# Mutating a minibinder against a restriction enzyme R protein domain

How does a small helical protein hold on to a surface where greasy and aromatic side chains lie among charged ones? It must cover the former without leaving the latter short of polar partners. Here that surface belongs to a type I restriction enzyme R protein N-terminal domain-containing protein from Eggerthia catenaformis.

Target sequence: MINEKKDLEDIIGLSLDKLYEKDIYLIKAGENIKKPINADVLHNSERSIVHMFAYYFEELYKEKYKDHNLNIDVEYNRNLYDIKRLGEDCIIPDFIFHERGKNKNNILVIEFKTWWNSEQAEDKEKIKKLCEEKEYQYQYGASIIFGKSREEVDIKWYPFDE

Starting binder: NDDDDDEAERRLVAAILAAAARFKRRRARSGVSGRLIREIFESWREMLEELGNEEALRELDEIERALMRQ

Predicted starting complex, target first:
Amino acid sequence: MINEKKDLEDIIGLSLDKLYEKDIYLIKAGENIKKPINADVLHNSERSIVHMFAYYFEELYKEKYKDHNLNIDVEYNRNLYDIKRLGEDCIIPDFIFHERGKNKNNILVIEFKTWWNSEQAEDKEKIKKLCEEKEYQYQYGASIIFGKSREEVDIKWYPFDE
Amino acid sequence: NDDDDDEAERRLVAAILAAAARFKRRRARSGVSGRLIREIFESWREMLEELGNEEALRELDEIERALMRQ
Repeated sequence: MINEKKDLEDIIGLSLDKLYEKDIYLIKAGENIKKPINADVLHNSERSIVHMFAYYFEELYKEKYKDHNLNIDVEYNRNLYDIKRLGEDCIIPDFIFHERGKNKNNILVIEFKTWWNSEQAEDKEKIKKLCEEKEYQYQYGASIIFGKSREEVDIKWYPFDE
Repeated sequence: NDDDDDEAERRLVAAILAAAARFKRRRARSGVSGRLIREIFESWREMLEELGNEEALRELDEIERALMRQ
């Protein structure tokens, strides 16, 4: 069973290691493509990087743990999961680690940014809401900015310094 | 300049297709959900569509179809 911060830190770290080892050219796509013609490519590249992180995270989770009752979801709140909408609180987190179909096993939420689009204020507020509000109550929350290299990745854990 | 931009686009396309090919090689041993894998391919397809690279789109689709036949 994975529910301690240390275990999550280890898997996040190993997932980032794999991402930067195997997919560095996907990560650096924005640096090499000129801005005016490729704004949509930069947006889609961020989504691609998040998905590859999620792939490595799930791979490591399933490799290291015998019981696999937890799920990884990216951009959660699509019709496939039929999450009840509150109208005013339609929150779509970038990455969650949770038990689907249950309200009580919300383990980790992550919001991502890249070095070329690194404003975190809204992400930190979203993570705070997902960790503190009764209907969500994620045990851990992190804000991650992908850097140009593995060592430039910035990880901040909720609660955030202000 | 134009030559640097063309090279950057070629590198990105090559990186996408290389990454996609790795999934085909690893399919029998992967525990990762098929849904996440399809979402990954969708994100790559969207990037190739924005670049307008029809040859790469066809190659990506062929890799995805081969992966799903297994």

None of these binders has been made or tested; all structures and outcomes are predictions.

The binder meets the target through two helices and their connecting loop. Each round mutates the incumbent, the best design so far, and is judged against it. Mutated residues always belong to the binder, and the partners they contact to the target.

## Round 1: isoleucine 40 to valine, serine 43 to alanine

In the second helix, Ile40 rests against His51, Met52 and Tyr55, and Ser43 against Ser48. What do smaller side chains do here?

Result: The modelled interface deteriorates. Ala43 touches Arg47 and Ser48, but Val40 no longer reaches Tyr55, a possible cause.

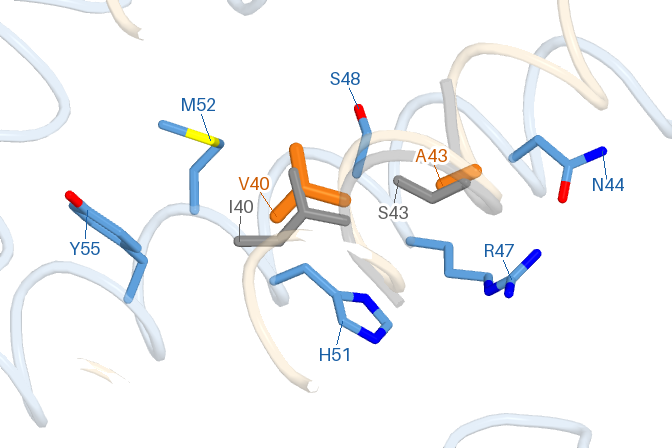
Isoleucine 40 to valine and serine 43 to alanine near target His51, Met52 and Tyr55, with old side chains gray, new ones orange and target residues blue. In every panel, a dashed line is a polar contact in that particular model; only those that persist from model to model count as bonds in the text.

## Round 2: glutamate 46 to glutamine, glutamate 50 to threonine

Glu46 forms a salt bridge with Arg47, while Glu50 lies against Val41 and the like-charged Asp40. What happens without these charges?

Result: The modelled interface is about as good, and the incumbent stays. The binder sits differently, with Gln46 on Val41 and Thr50 making a backbone hydrogen bond to Lys35. Lost attraction and relieved repulsion may cancel.

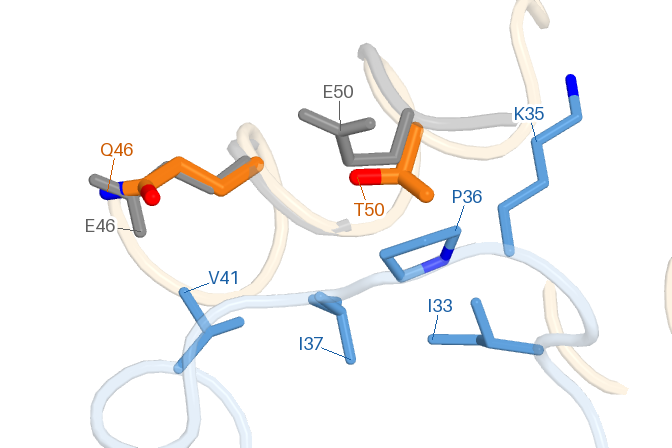
Glutamate 46 to glutamine and glutamate 50 to threonine near target Lys35 and Val41, with the old binder overlaid on the new pose.

## Round 3: isoleucine 16 to tryptophan, leucine 51 to tryptophan

Ile16, in the first helix, grazes Leu26; Leu51, in the second, touches Val41. How do large rings fare?

Result: The pair is computed to be unfavorable. The pose changes, putting Trp16 on Val41 and Trp51 on Ile33 and Lys35, perhaps because the original arrangement lacks room.

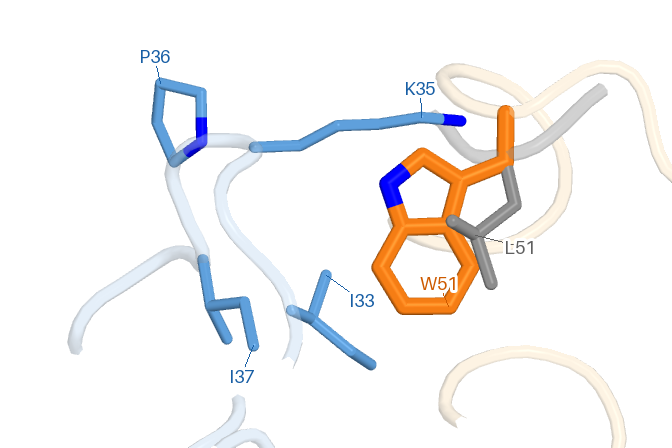
Leucine 51 to tryptophan near target Ile33 and Lys35, with the old binder overlaid on the new pose.

## Round 4: leucine 12 to isoleucine, arginine 26 to lysine

First-helix Leu12 contacts Ala29, and Arg26 hydrogen-bonds to Tyr55. Do conservative swaps matter?

Result: The modelled interface holds level, leaving the incumbent in place. Ile12 adds Ile33, possibly offsetting Lys26, which finds no lasting partner.

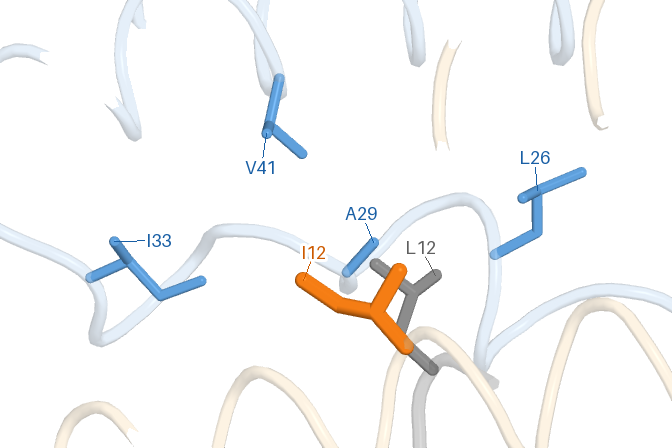
Leucine 12 to isoleucine near target Ala29 and Ile33.

## Round 5: methionine 47 to histidine

Second-helix Met47 lies against Asn44 and Ser45. How does a polar ring compare?

Result: This mutation is computed to be unfavorable. His47 hydrogen-bonds to Ser45 but leaves Asn44, and binder Ser43 loses Ser48. In this setting, the bond apparently does not repay the lost packing.

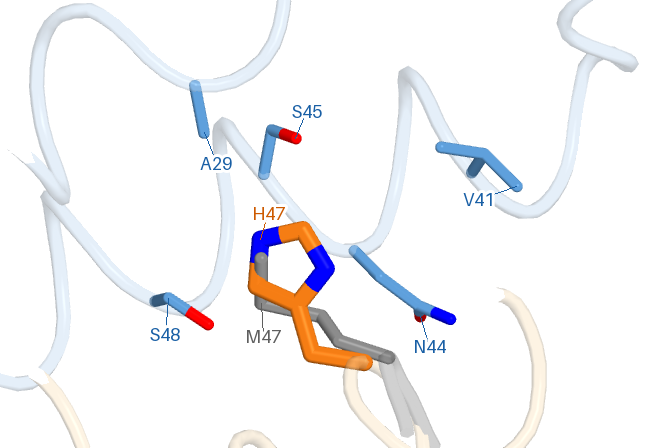
Methionine 47 to histidine near target Asn44, Ser45 and Ser48.

## Round 6: glutamate 39 to serine, glutamate 46 to aspartate

Glu39 only brushes His51 and Val74, while Glu46 pairs with Arg47. What does shortening both do?

Result: The modelled interface improves, and this becomes the incumbent. Ser39 hydrogen-bonds to His51, Asp46 keeps the salt bridge, and binder Ser43 moves from Ser48 to His51. Shorter side chains may seat the helix better, though neither mutation is tested alone.

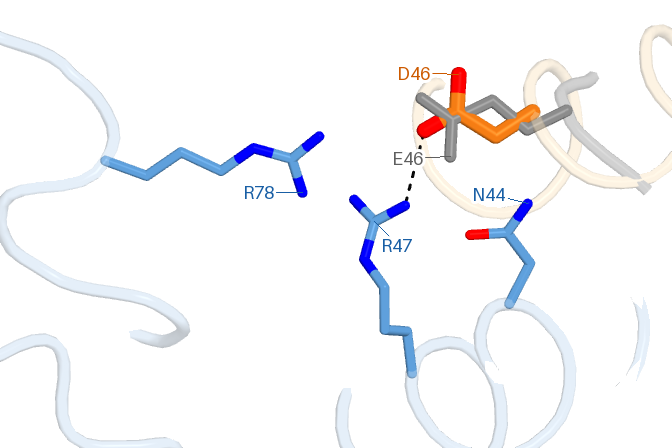
Glutamate 46 to aspartate near target Arg47 and Arg78.

## Round 7: arginine 35 to histidine, serine 43 to tyrosine

Arg35 bridges to Asp73 and Asp82 beside the like-charged Arg100; Ser43 touches His51. What do rings change here?

Result: The pair is computed to be neutral and is not kept. Tyr43 spreads over Asn44, Arg47, Ser48 and His51 and hydrogen-bonds to Glu75. That may balance the loss of Arg35's salt bridges and binder Ser39's hydrogen bond.

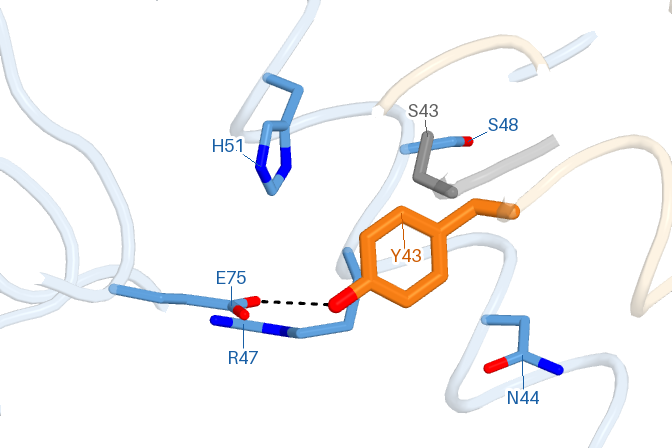
Serine 43 to tyrosine near target Arg47, His51 and Glu75.

## Round 8: isoleucine 16 to phenylalanine, isoleucine 40 to glutamine

Ile16 skims Leu26, and Ile40 covers His51, Met52 and Tyr55. How do an aromatic ring and an amide compare?

Result: The modelled interface deteriorates sharply. Phe16 reaches Leu26, Ser45 and Ser48, but Gln40 retains only His51. A polar amide probably suits this greasy patch poorly, although Phe16 may share the blame.

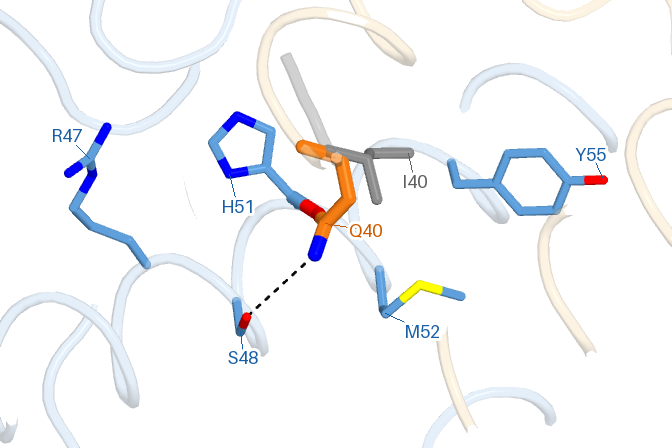
Isoleucine 40 to glutamine near target His51, Met52 and Tyr55.

## Round 9: serine 39 to alanine, aspartate 46 to glutamine

Ser39 hydrogen-bonds to His51, and Asp46 pairs with Arg47. What follows from removing the hydroxyl and the charge?

Result: The change is computed to be strongly unfavorable. Both interactions vanish; Ala39 grazes Asn44 and Gln46 lands on Val41. Together, the lost bonds may help align the helix.

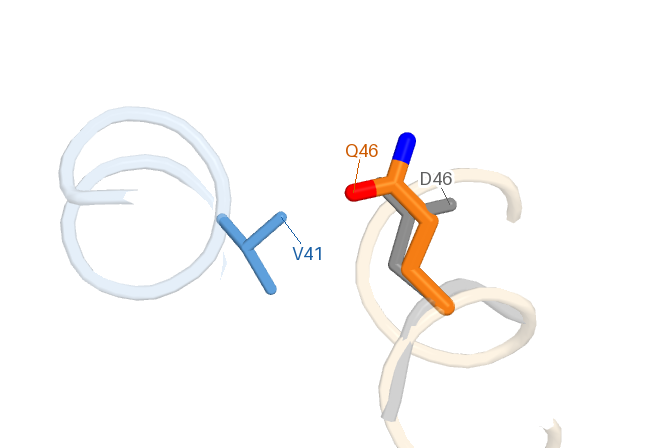
Aspartate 46 to glutamine near target Val41, with the old binder overlaid on the new pose.

## Round 10: serine 33 to histidine

In the loop, Ser33 makes a backbone hydrogen bond to Glu58. Does side-chain identity matter here?

Result: The modelled interface deteriorates badly. His33 bonds to Arg100 instead, while binder Val32 loses Glu59 and binder Leu36 loses Ala54. The ring likely dislodges the loop.

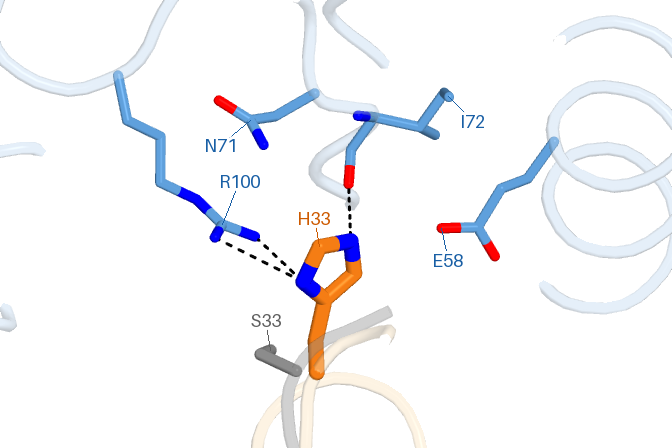
Serine 33 to histidine near target Glu58 and Arg100, with the old binder overlaid on the new pose.

## Round 11: glutamate 9 to aspartate, leucine 36 to valine

First-helix Glu9 hardly touches Ile37; second-helix Leu36 nestles against Ala54 and Glu58. What does trimming each do?

Result: The pair is computed to be very unfavorable. Asp9 has no stable contact, Val36 touches Tyr55 instead, and the pose shifts, breaking binder Ser39's bond to His51. Valine, short and ill-suited to helices, is the likelier cause.

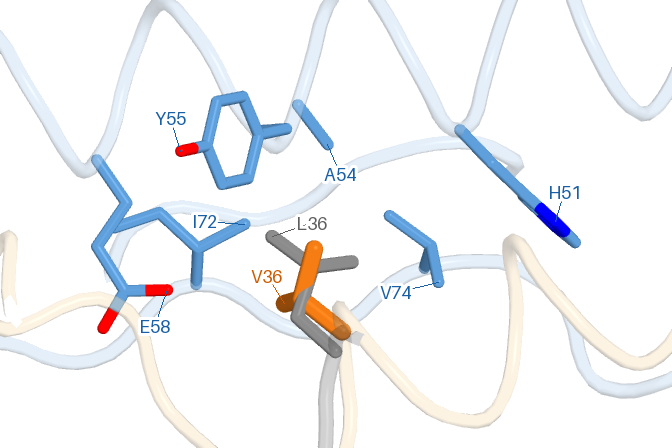
Leucine 36 to valine near target Ala54, Tyr55 and Glu58.

## Round 12: arginine 22 to lysine

First-helix Arg22 forms a salt bridge with Asp23. How does another positive side chain behave?

Result: The modelled interface is essentially unchanged, as is the incumbent. Lys22 holds no partner, suggesting that this bridge contributes little.

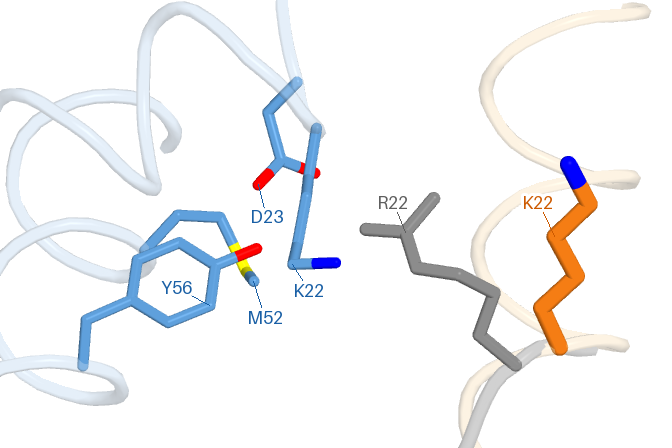
Arginine 22 to lysine near target Asp23 and Tyr56.

## Round 13: arginine 25 to glutamate

First-helix Arg25 has no regular target contact. Does reversing its charge register?

Result: The reversal is computed to be neutral and is dropped. Glu25 also stays clear of the target, which probably explains why.

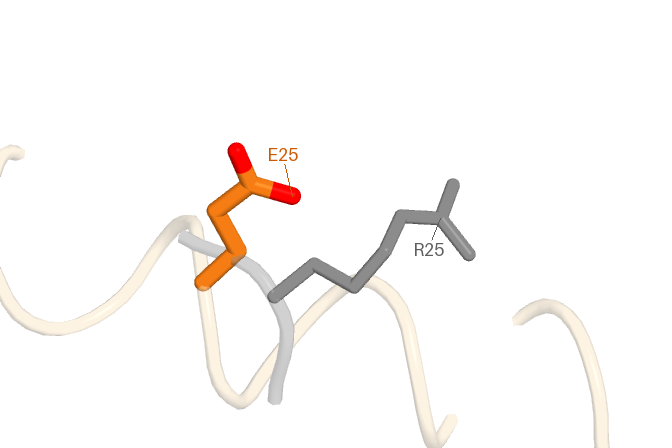
Arginine 25 to glutamate, with no target residue close enough to draw.

## Round 14: leucine 12 to methionine, valine 32 to tyrosine

Leu12 touches Ala29, and loop residue Val32 sits among Tyr55, Glu58 and Glu59. What do longer side chains bring?

Result: The modelled interface deteriorates greatly. Met12 adds Ile33 and Val41, but Tyr32 keeps only Tyr55. Its ring may be too bulky for valine's niche.

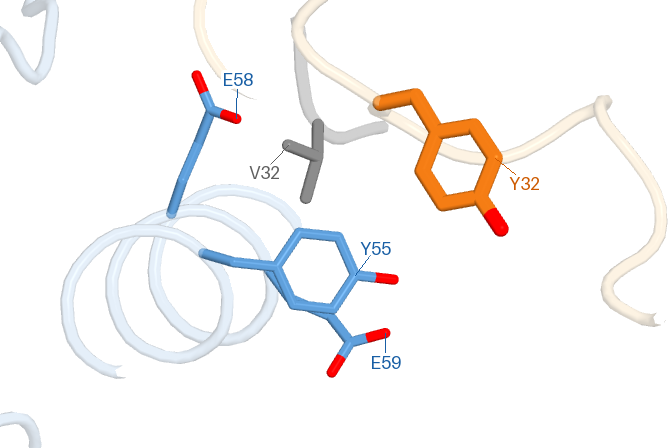
Valine 32 to tyrosine near target Tyr55, Glu58 and Glu59.

## Round 15: alanine 19 to isoleucine

First-helix Ala19 scarcely reaches Asp23. What does a larger hydrophobic side chain do?

Result: The mutation is computed to be favorable, giving a new incumbent. Ile19 presses against Asp23, Leu26 and Met52, apparently filling a gap, and binder Arg22 gains a hydrogen bond to Tyr56.

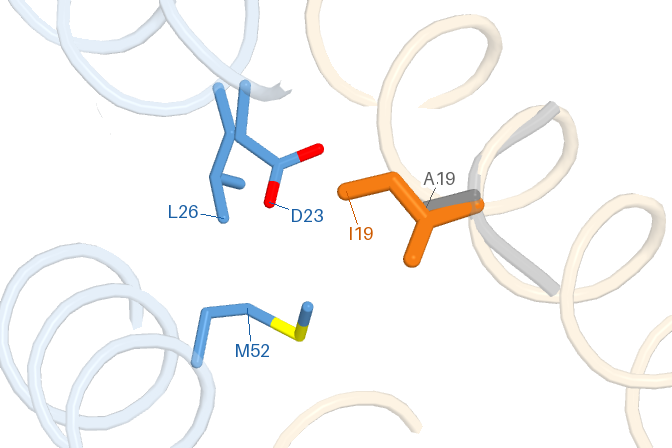
Alanine 19 to isoleucine near target Asp23, Leu26 and Met52.

## Round 16: aspartate 5 to tyrosine, serine 43 to alanine

Near the binder's N-terminus, Asp5 lightly touches Asn32, Lys34 and Lys35; Ser43 contacts His51. How do less polar replacements fare?

Result: The modelled interface neither improves nor deteriorates, so the incumbent stands. Tyr5 leans on both lysines and Ala43 keeps His51, though binder Asp46 loses a bridge to Arg78. Alanine seems tolerable here, pointing to Val40 as the problem in round 1.

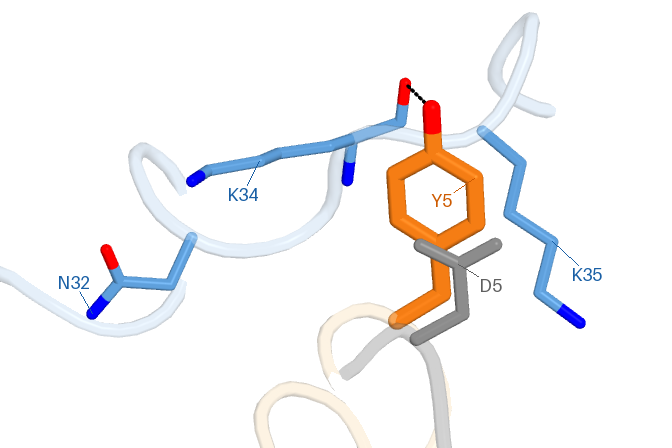
Aspartate 5 to tyrosine near target Asn32, Lys34 and Lys35.

## Round 17: phenylalanine 23 to isoleucine, methionine 47 to histidine

First-helix Phe23 contacts Met52 and Tyr55, and Met47 contacts Asn44 and Ser45. What do these mutations do together?

Result: The modelled interface improves, and both are kept. Ile23 retains phenylalanine's partners. His47, unlike in round 5, keeps Asn44 and hydrogen-bonds to Ser48, while binder Glu50 gains a bond to Asn38. Histidine's value seems to depend on its surroundings, but neither mutation can be credited alone.

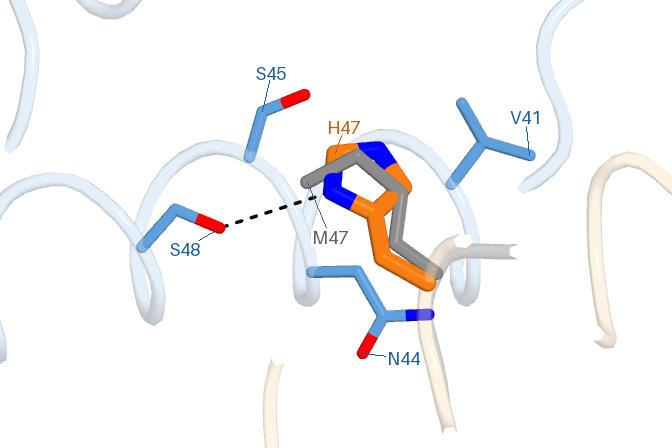
Methionine 47 to histidine near target Asn44, Ser45 and Ser48.

## The final design

The best design carries Ile19, Ile23, Ser39, Asp46 and His47. Its interface is confidently predicted and computed to be far more favorable than the starting one.

Final binder: NDDDDDEAERRLVAAILAIAARIKRRRARSGVSGRLIRSIFESWRDHLEELGNEEALRELDEIERALMRQ

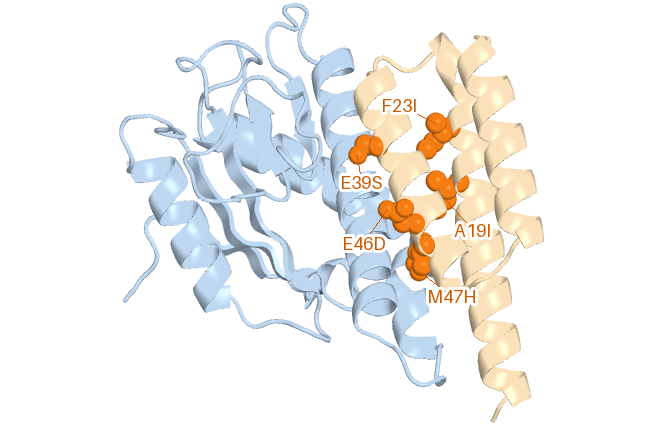
The final complex, with the target pale blue, the binder pale orange and mutated side chains as orange spheres.

## What this target wants

The predictions favor aliphatic side chains over target Leu26, Met52, Ala54 and Tyr55: isoleucine at binder positions 19, 23 and 40, and leucine at 36. They also favor compact Val32 and Ser33 in the binder's loop, beside target Glu58.

Along the second helix, the models prefer binder Ser39 bonded to target His51 and binder Asp46 paired with target Arg47 and Arg78. Binder His47 suits target Asn44, Ser45 and Ser48 only in some settings. Binder positions 22, 25 and 43 appear more forgiving.

The predictions argue against a ring at binder position 33 and, from paired mutations only, against rings at 16, 32 or 51, shortening 36 or 40, making 40 polar, or stripping both 39 and 46 of their bonds.